The target is a bacterial DUF427 domain-containing protein.

Target sequence: MRSRRPPSSSELVALVQAARVHAGGRPPASRIIVPGPGQESVWDFPRPPRVESVALPVRVELGGVTIARTTRALRIVETAGAPCYYLPPDDCDLGALRRTEHWTVCEWKGAAYAYDVRAGGRTAAHGAWSYPAPLTDLGMGYERVAGWFAFYASRMDACFLGDERVRSQPGGFYGGWVTQNLTGPIKGEPGTEGW

Starting nanobody, numbered sequentially along the chain: QVQLQESGGGLVQPGGSLRLSCAASGTTLSIFRMGWYRQAPGKERELVASIDLLGTTKYAESVEGRFTISRDNVKNTLYLQMNSLKPEDTAMYYCRDPFTGSWGQGTQVTVSS

Structure prediction before any mutation:
């Protein structure tokens, strides 16, 4: 339930620990699309999530302006979800990014702040997020994205993986980028919250 | 907003112990990796120890085995237990919230005979 003050440290620890022990649900096997050559199933992604290097260039546009472009992106893949792409701050227009007071907690990566993205006369409220100090207790390498930025494709003009304009993970809550090589079903629509 | 206040410094003989505290006012201490830093006269500030929300710690080599960082998530307080103190540990000690970039006032630790 919502409180007039932020949760205490011990409340946050309990929430993280409880979330980590709950198994996610799965759709029936007949609904899981078997990936073909060159494809990857979101149901083959692991929990805890895995950090992967991204070989293709990544680009983000808002207001007719490229606000981020990198050949050094990392992605984090998790069961049921589309990959989230993280761009180093040196490859982002930091003047376009403004930290807000809104934050969220991921049971794997820790706390992230939401950022407004402003460029070319456009403002995307909470269009990006960043983990200033990811959790490291699982040894999964989440610290590699400390201070890096990820973007909601639905809140930008366009986001690209190589030459492909990506789509957003469905449902509006998750910031994963959907590319043609992914097979689902992908978490995000109503009724998939338990996946 | 988080405000940080260090305490617990003082004058101690070599081999002695001190326990530093960093009290956070306002919201939680908890969502970021917090750290203790120190600055000796004429030197740059250096990281001494850090601890995250779940209690995972890291230490500078010069203090590992002698210093212990801990956090009390109920009191929103960060601690540094300093044992087997040496003259080279003499410095102003600061806690820091790396996300806001805020520093506390510092607390002086002096180790001398």
């Amino acid at each position: 339930m919502r409180s007039r003050r932020p949760p205490s440290s011990s409340e946050l620890v309990a929430l993280v620990q409880a979330a980590r022990v709950h198994a996610g649900g799965r759709p029936p096997a007949s609904r899981i699309i078997v990936p073909g050559p060159g494809q990857e199933s979101v149901w083959d992604f692991p929990r805890p999530p895995r950090v992967e290097s991204v070989a293709l260039p990544v680009r983000v546009e808002l207001g007719g302006v490229t606000i981020a472009r990198t050949t050094r992106a990392l992605r984090i893949v998790e069961t049921a979800g589309a990959p989230c792409y993280y761009l180093p701050p040196d490859d982002c227009d930091l003047g376009a990014l403004r930290r807000t007071e809104h934050w969220t907690v991921c049971e794997w990566k820790g706390a992230a702040y939401a950022y407004d993205v402003r460029a070319g006369g456009r403002t995307a409220a909470h269009g990006a997020w960043s983990y200033p100090a990811p959790l490291t207790d699982l040894g999964m390498g989440y610290e590699r994205v400390a201070g890096w930025f990820a973007f909601y494709a639905s809140r930008m003009d366009a986001c690209f993986l190589g030459d492909e304009r990506v789509r957003s993970q469905p449902g509006g809550f998750y910031g994963g980028w959907v590319t043609q090589n992914l097979t689902g079903p992908i978490k995000g629509e109503p009724g998939t919250e338990g996946w | 907003q988080v405000q940080l206040q260090e305490s617990g410094g003082g004058l101690v003989q070599p081999g002695g112990s001190l326990r530093l505290s960093c009290a956070a006012s306002g919201t939680t201490l908890s969502i970021f990796r917090m750290g203790w830093y120190r600055q000796a006269p004429g030197k740059e500030r250096e990281l001494v120890a850090s601890i995250d929300l779940l209690g995972t710690t890291k230490y500078a080599e010069s203090v590992e085995g002698r210093f212990t960082i801990s956090r009390d998530n109920v009191k929103n307080t960060l601690y540094l237990q300093m044992n087997s103190l040496k003259p080279e540990d003499t410095a102003m000690y600061y806690c820091r919230d790396p996300f806001t970039g805020s520093w506390g006032q510092g607390t002086q630790v002096t180790v001398s005979s």

All structures and binding effects described here are computed, not measured.

What does L to R at position 54, in the binder's CDR2, do?

Result: Predicted binding is reduced. Neither the starting design nor this mutant docks reliably in the model, so contacts cannot explain the difference.

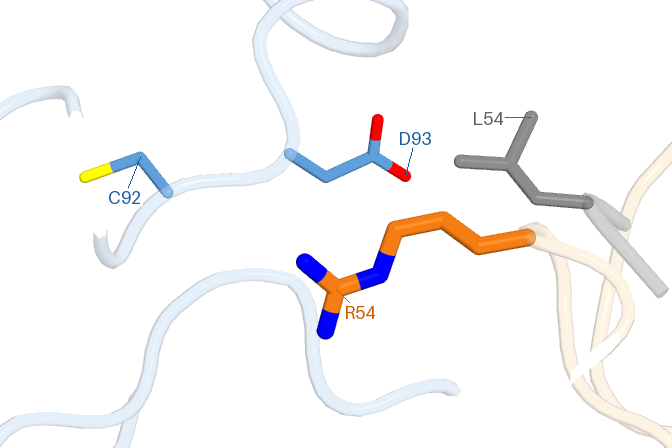
L to R at position 54, with the old binder overlaid on the new pose near target C92 and D93 (old side chain gray, new orange, target blue). Throughout, dashed lines are the polar contacts of just the one model drawn; the discussion ignores those that don't recur across predictions.

How does the starting design respond to T to S at position 27, in CDR1, plus F to Q at position 99, in CDR3?

Result: The pair ranks worse. The binder's placement is still uncertain, and neither substitution can be singled out.

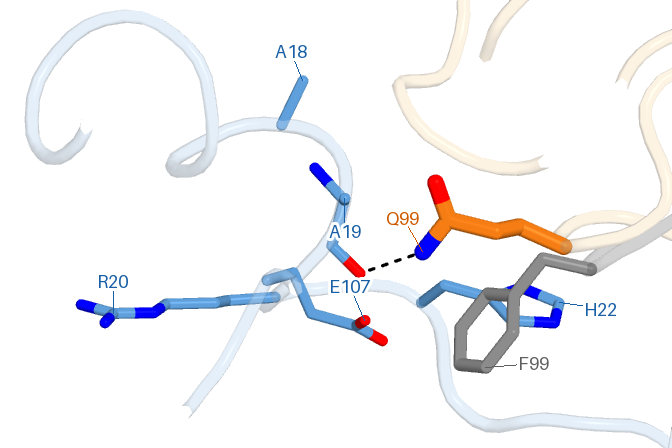
F to Q at position 99, with the old binder overlaid on the new pose near target R20, H22 and E107.

What about L to N at position 29, in CDR1, with D to E at position 52, in CDR2?

Result: Predicted binding is greatly improved, making this mutant the current lead. A well-defined pose emerges, with binder N29 against target W103. Binder E52 rests on the target's L135 and T136, hydrogen bonding to T136 and to the backbone of T136 and D137, despite D137's nearby negative charge. Glutamate's extra carbon may help it reach this loop, though the two substitutions share the credit.

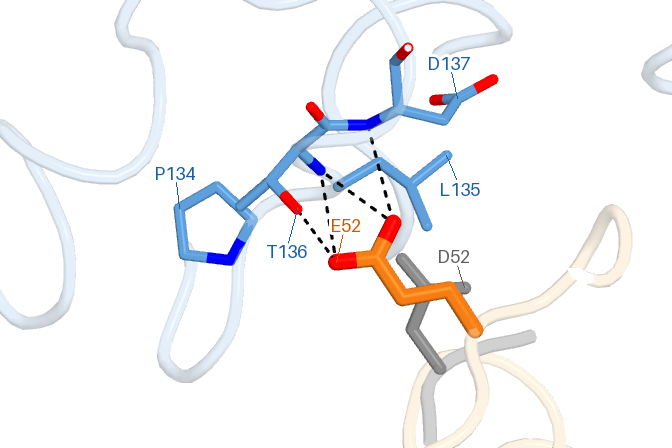
D to E at position 52, beside target P134, L135, T136 and D137.

What follows from P to L at position 98, in CDR3?

Result: The substitution is predicted to boost binding and joins the current lead. Binder P98 lay against target A133, whereas L98 only grazes P132 and A133. Backbone hydrogen bonds form from binder N29 to target S9 and from binder T100 to target R99, while binder L54 leaves target Q17 and R20. Removing the rigid proline may let CDR3 settle differently.

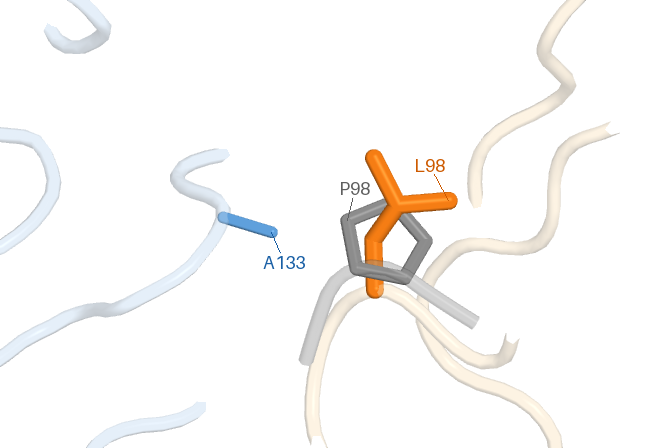
P to L at position 98, beside target A133.

How does F to V at position 99 fare?

Result: It ranks far worse, and the pose becomes unreliable. Binder F99 nestles among target W103, A111, A112, Y113 and P132. Valine is also hydrophobic, but probably too small to span this largely aromatic and nonpolar patch.

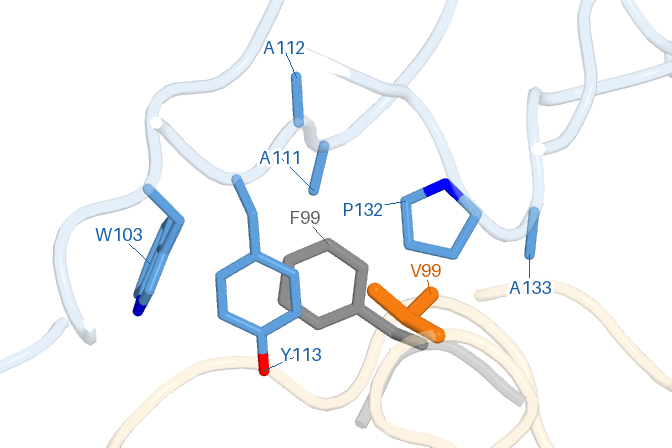
F to V at position 99, overlaid on the earlier pose near target W103, Y113 and P132.

What is the effect of E to N at position 52?

Result: Predicted binding is sharply reduced. Binder E52 hydrogen bonds to the target's loop at T136 and D137, but with N52 no dependable pose remains. The shorter, neutral side chain probably cannot reproduce those bonds, and escaping repulsion from D137 does not appear to compensate.

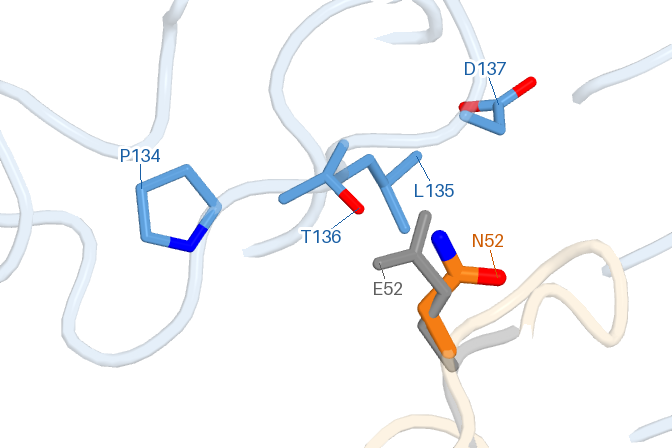
E to N at position 52, overlaid on the earlier pose near target L135, T136 and D137.

What happens with R to G at position 33, in CDR1?

Result: This mutant ranks better and becomes the current lead. Binder R33 touched target A133, while G33 has no lasting contact. Also lost are the bond from binder N29 to target S9, the bond from binder E52 to the backbone of target D137, and binder L53's packing on target V13. These losses do not explain the gain, though shedding a bulky, charged side chain may ease the fit.

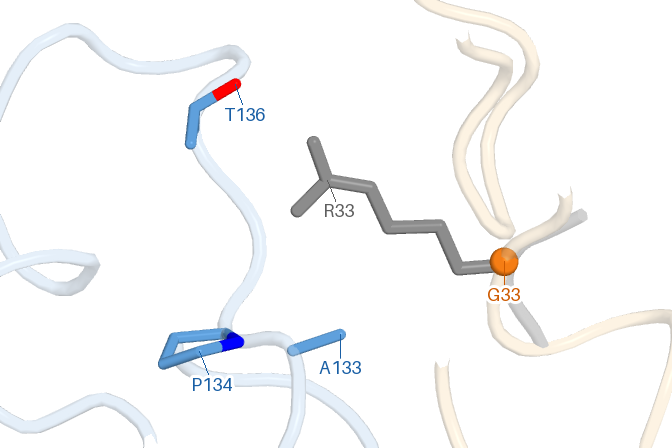
R to G at position 33, beside target A133, P134 and T136.

How do L to H at position 53, in CDR2, and T to S at position 100, in CDR3, perform together?

Result: The pair is predicted to be strongly deleterious, leaving the docking uncertain. Binder L53 lightly brushes target L12, V13, V16, V105 and L135, a hydrophobic setting that may suit polar histidine poorly. Binder T100 bonds to target R99 through its backbone, which serine could also do. Suspicion therefore falls on H53, although it is not tested alone.

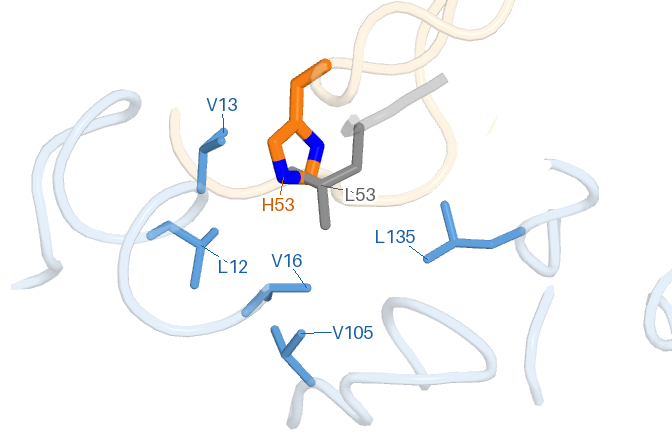
L to H at position 53, overlaid on the earlier pose near target L12, V13, V16, V105 and L135.

What does T to V at position 100 do?

Result: Predicted binding is essentially unchanged, and the current lead keeps T100. Binder V100 makes the same backbone hydrogen bond to target R99, so threonine's hydroxyl appears dispensable.

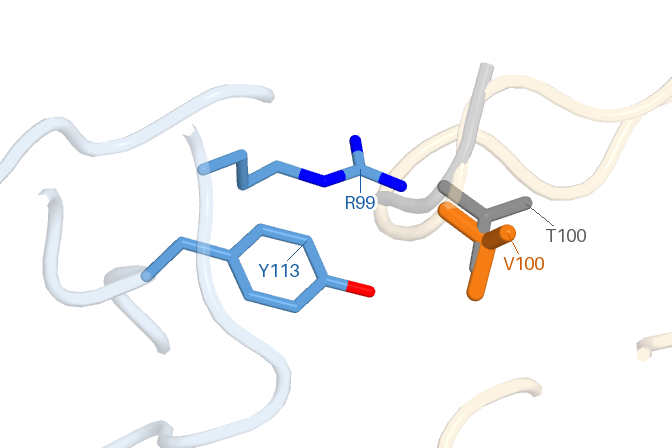
T to V at position 100, beside target R99 and Y113.

What comes of F to S at position 99?

Result: The substitution is predicted to diminish binding greatly. Of the phenylalanine's partners, binder S99 retains only target P132. Binder I31 moves onto target L12 and W103, and binder F32 trades target L12 and V105 for Y113. Binder T100 loses its bond to target R99. The neighbors' rearrangement apparently cannot replace the missing ring.

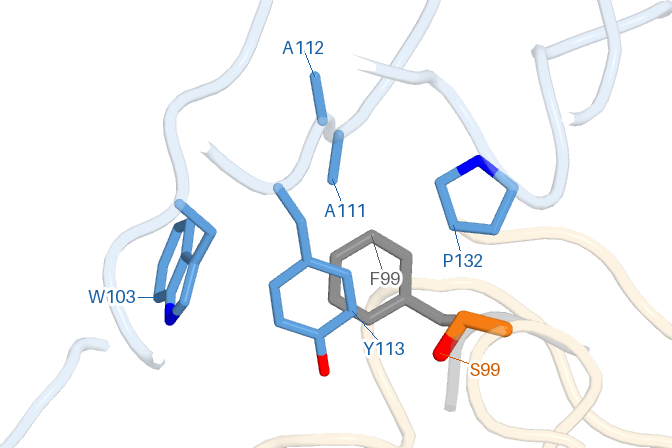
F to S at position 99, beside target W103, A111, A112, Y113 and P132.

What about F to I at position 32, in CDR1, combined with E to K at position 52?

Result: This mutant ranks far worse. Binder F32 contacts target L12, W103, V105 and A111, while I32 reaches only W103 and A111. Binder K52 exchanges glutamate's contacts with target L135 and T136 for a hydrogen bond to the backbone of P134. Lysine might seem a match for the target's acidic D137, but it cannot accept hydrogen bonds as glutamate does. This pair alone cannot show which substitution is responsible.

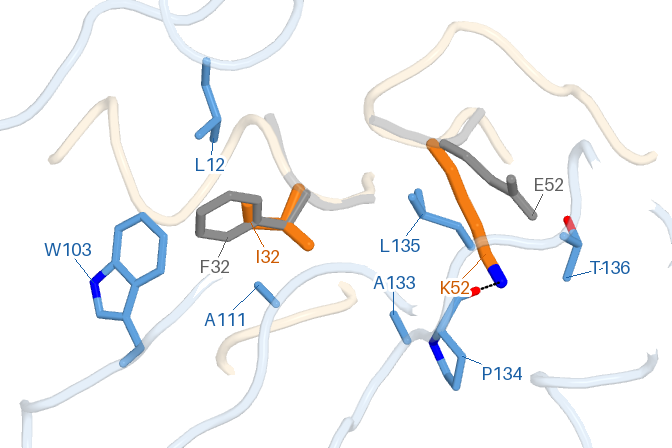
E to K at position 52 and F to I at position 32, beside target L12, W103, A111, P134 and T136.

How does T to A at position 100 compare with the current lead?

Result: It is predicted to be neutral and is not adopted. Binder A100 preserves the bond to target R99, as valine did, which fits a contact made by the backbone.

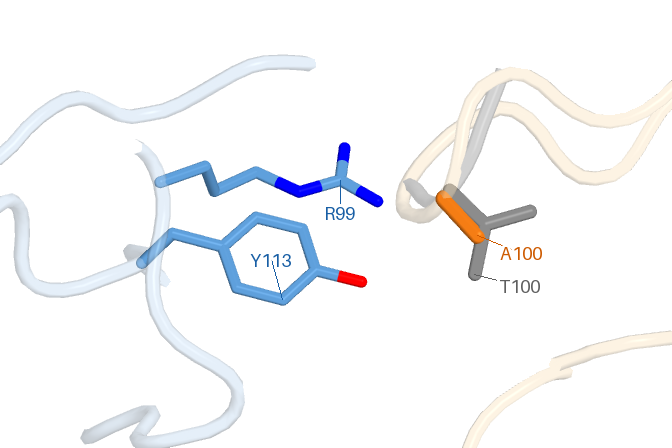
T to A at position 100, beside target R99 and Y113.

What is the effect of F to D at position 99?

Result: Predicted binding is severely reduced. Binder D99 makes a backbone hydrogen bond to target R99, but binder T100 loses its own. Of the ring's packing partners, only target Y113 remains. A small, charged group seems a poor fit for this patch.

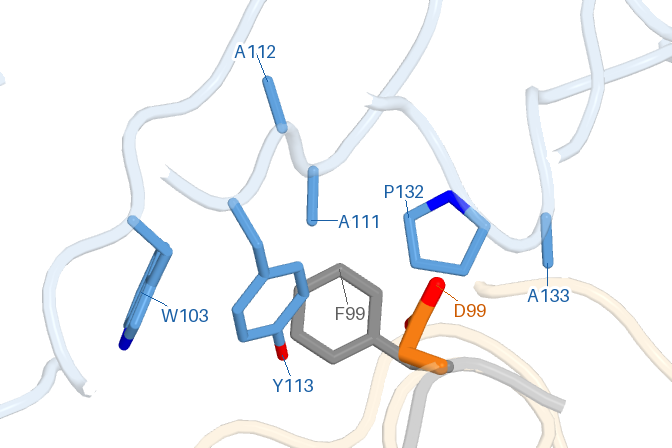
F to D at position 99, beside target W103, A111, Y113 and P132.

What happens with F to Y at position 32?

Result: The substitution is predicted to diminish binding. Binder Y32 leaves target L12, W103 and V105 to lie against G110, A111 and A133, hydrogen bonding to the backbone of the last two. Binder I31 also loses target S9. The added hydroxyl may draw the ring out of its hydrophobic seat, at a cost the new bonds do not repay.

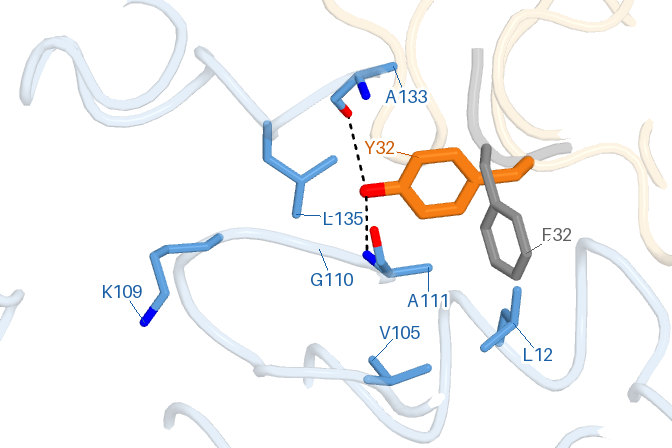
F to Y at position 32, beside target L12, V105, G110, A111 and A133.

And F to Y at position 32 together with F to K at position 99?

Result: The combination is predicted to be highly deleterious, with no trustworthy pose. Both binder phenylalanines that rest on target W103 and A111 are replaced. Y32 alone does less harm, so putting charged K99 at a largely nonpolar patch probably adds to the loss.

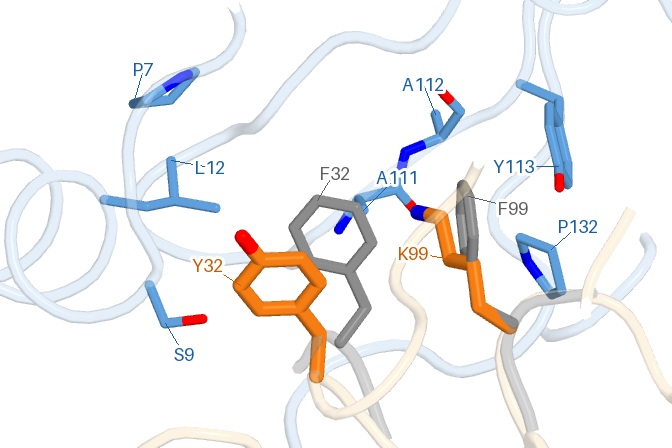
F to K at position 99 and F to Y at position 32, overlaid on the earlier pose near target L12, A111, Y113 and P132.

What does F to I at position 32 do by itself?

Result: It ranks about level with the current lead, which keeps F32. Binder I32 holds target W103 and A111 but gives up L12 and V105, while binder N29 gains a hydrogen bond to the backbone of target P7. A ring seems optional here, which points to K52 as the main liability in the earlier pairing.

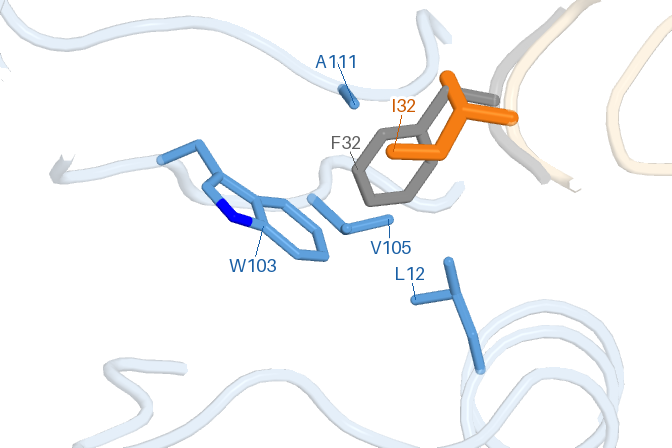
F to I at position 32, beside target L12, W103, V105 and A111.

The best design overall carries L to N at position 29, R to G at position 33, D to E at position 52 and P to L at position 98. It ranks far better than the start, and its interface is predicted with confidence.

Final sequence: QVQLQESGGGLVQPGGSLRLSCAASGTTNSIFGMGWYRQAPGKERELVASIELLGTTKYAESVEGRFTISRDNVKNTLYLQMNSLKPEDTAMYYCRDLFTGSWGQGTQVTVSS

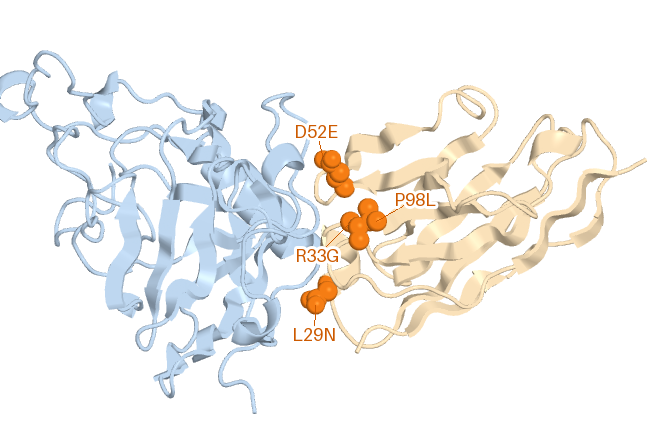
The whole final complex, with the target pale blue, the binder pale orange and side chains that differ from the start as orange spheres.

Against this target, the predictions favor hydrophobic packing around its W103 and A111, paired with hydrogen bonds to its T136 loop. Binder position 99 does best with phenylalanine, and valine, serine and aspartate all rank far worse. Binder position 32 suits a nonpolar side chain, phenylalanine or isoleucine, better than tyrosine. Binder position 52 favors glutamate despite the neighboring target D137, with asparagine and probably lysine to be avoided.

Around that core, binder K58 hydrogen bonds to target T136, binder L54 rests on target V16 and L135, and binder I31 and framework N73 touch target S9. The predictions prefer glycine to arginine at binder position 33 and leucine to proline at 98, and tentatively favor keeping 53 hydrophobic. Binder position 100 meets target R99 through its backbone and accepts threonine, valine or alanine about equally.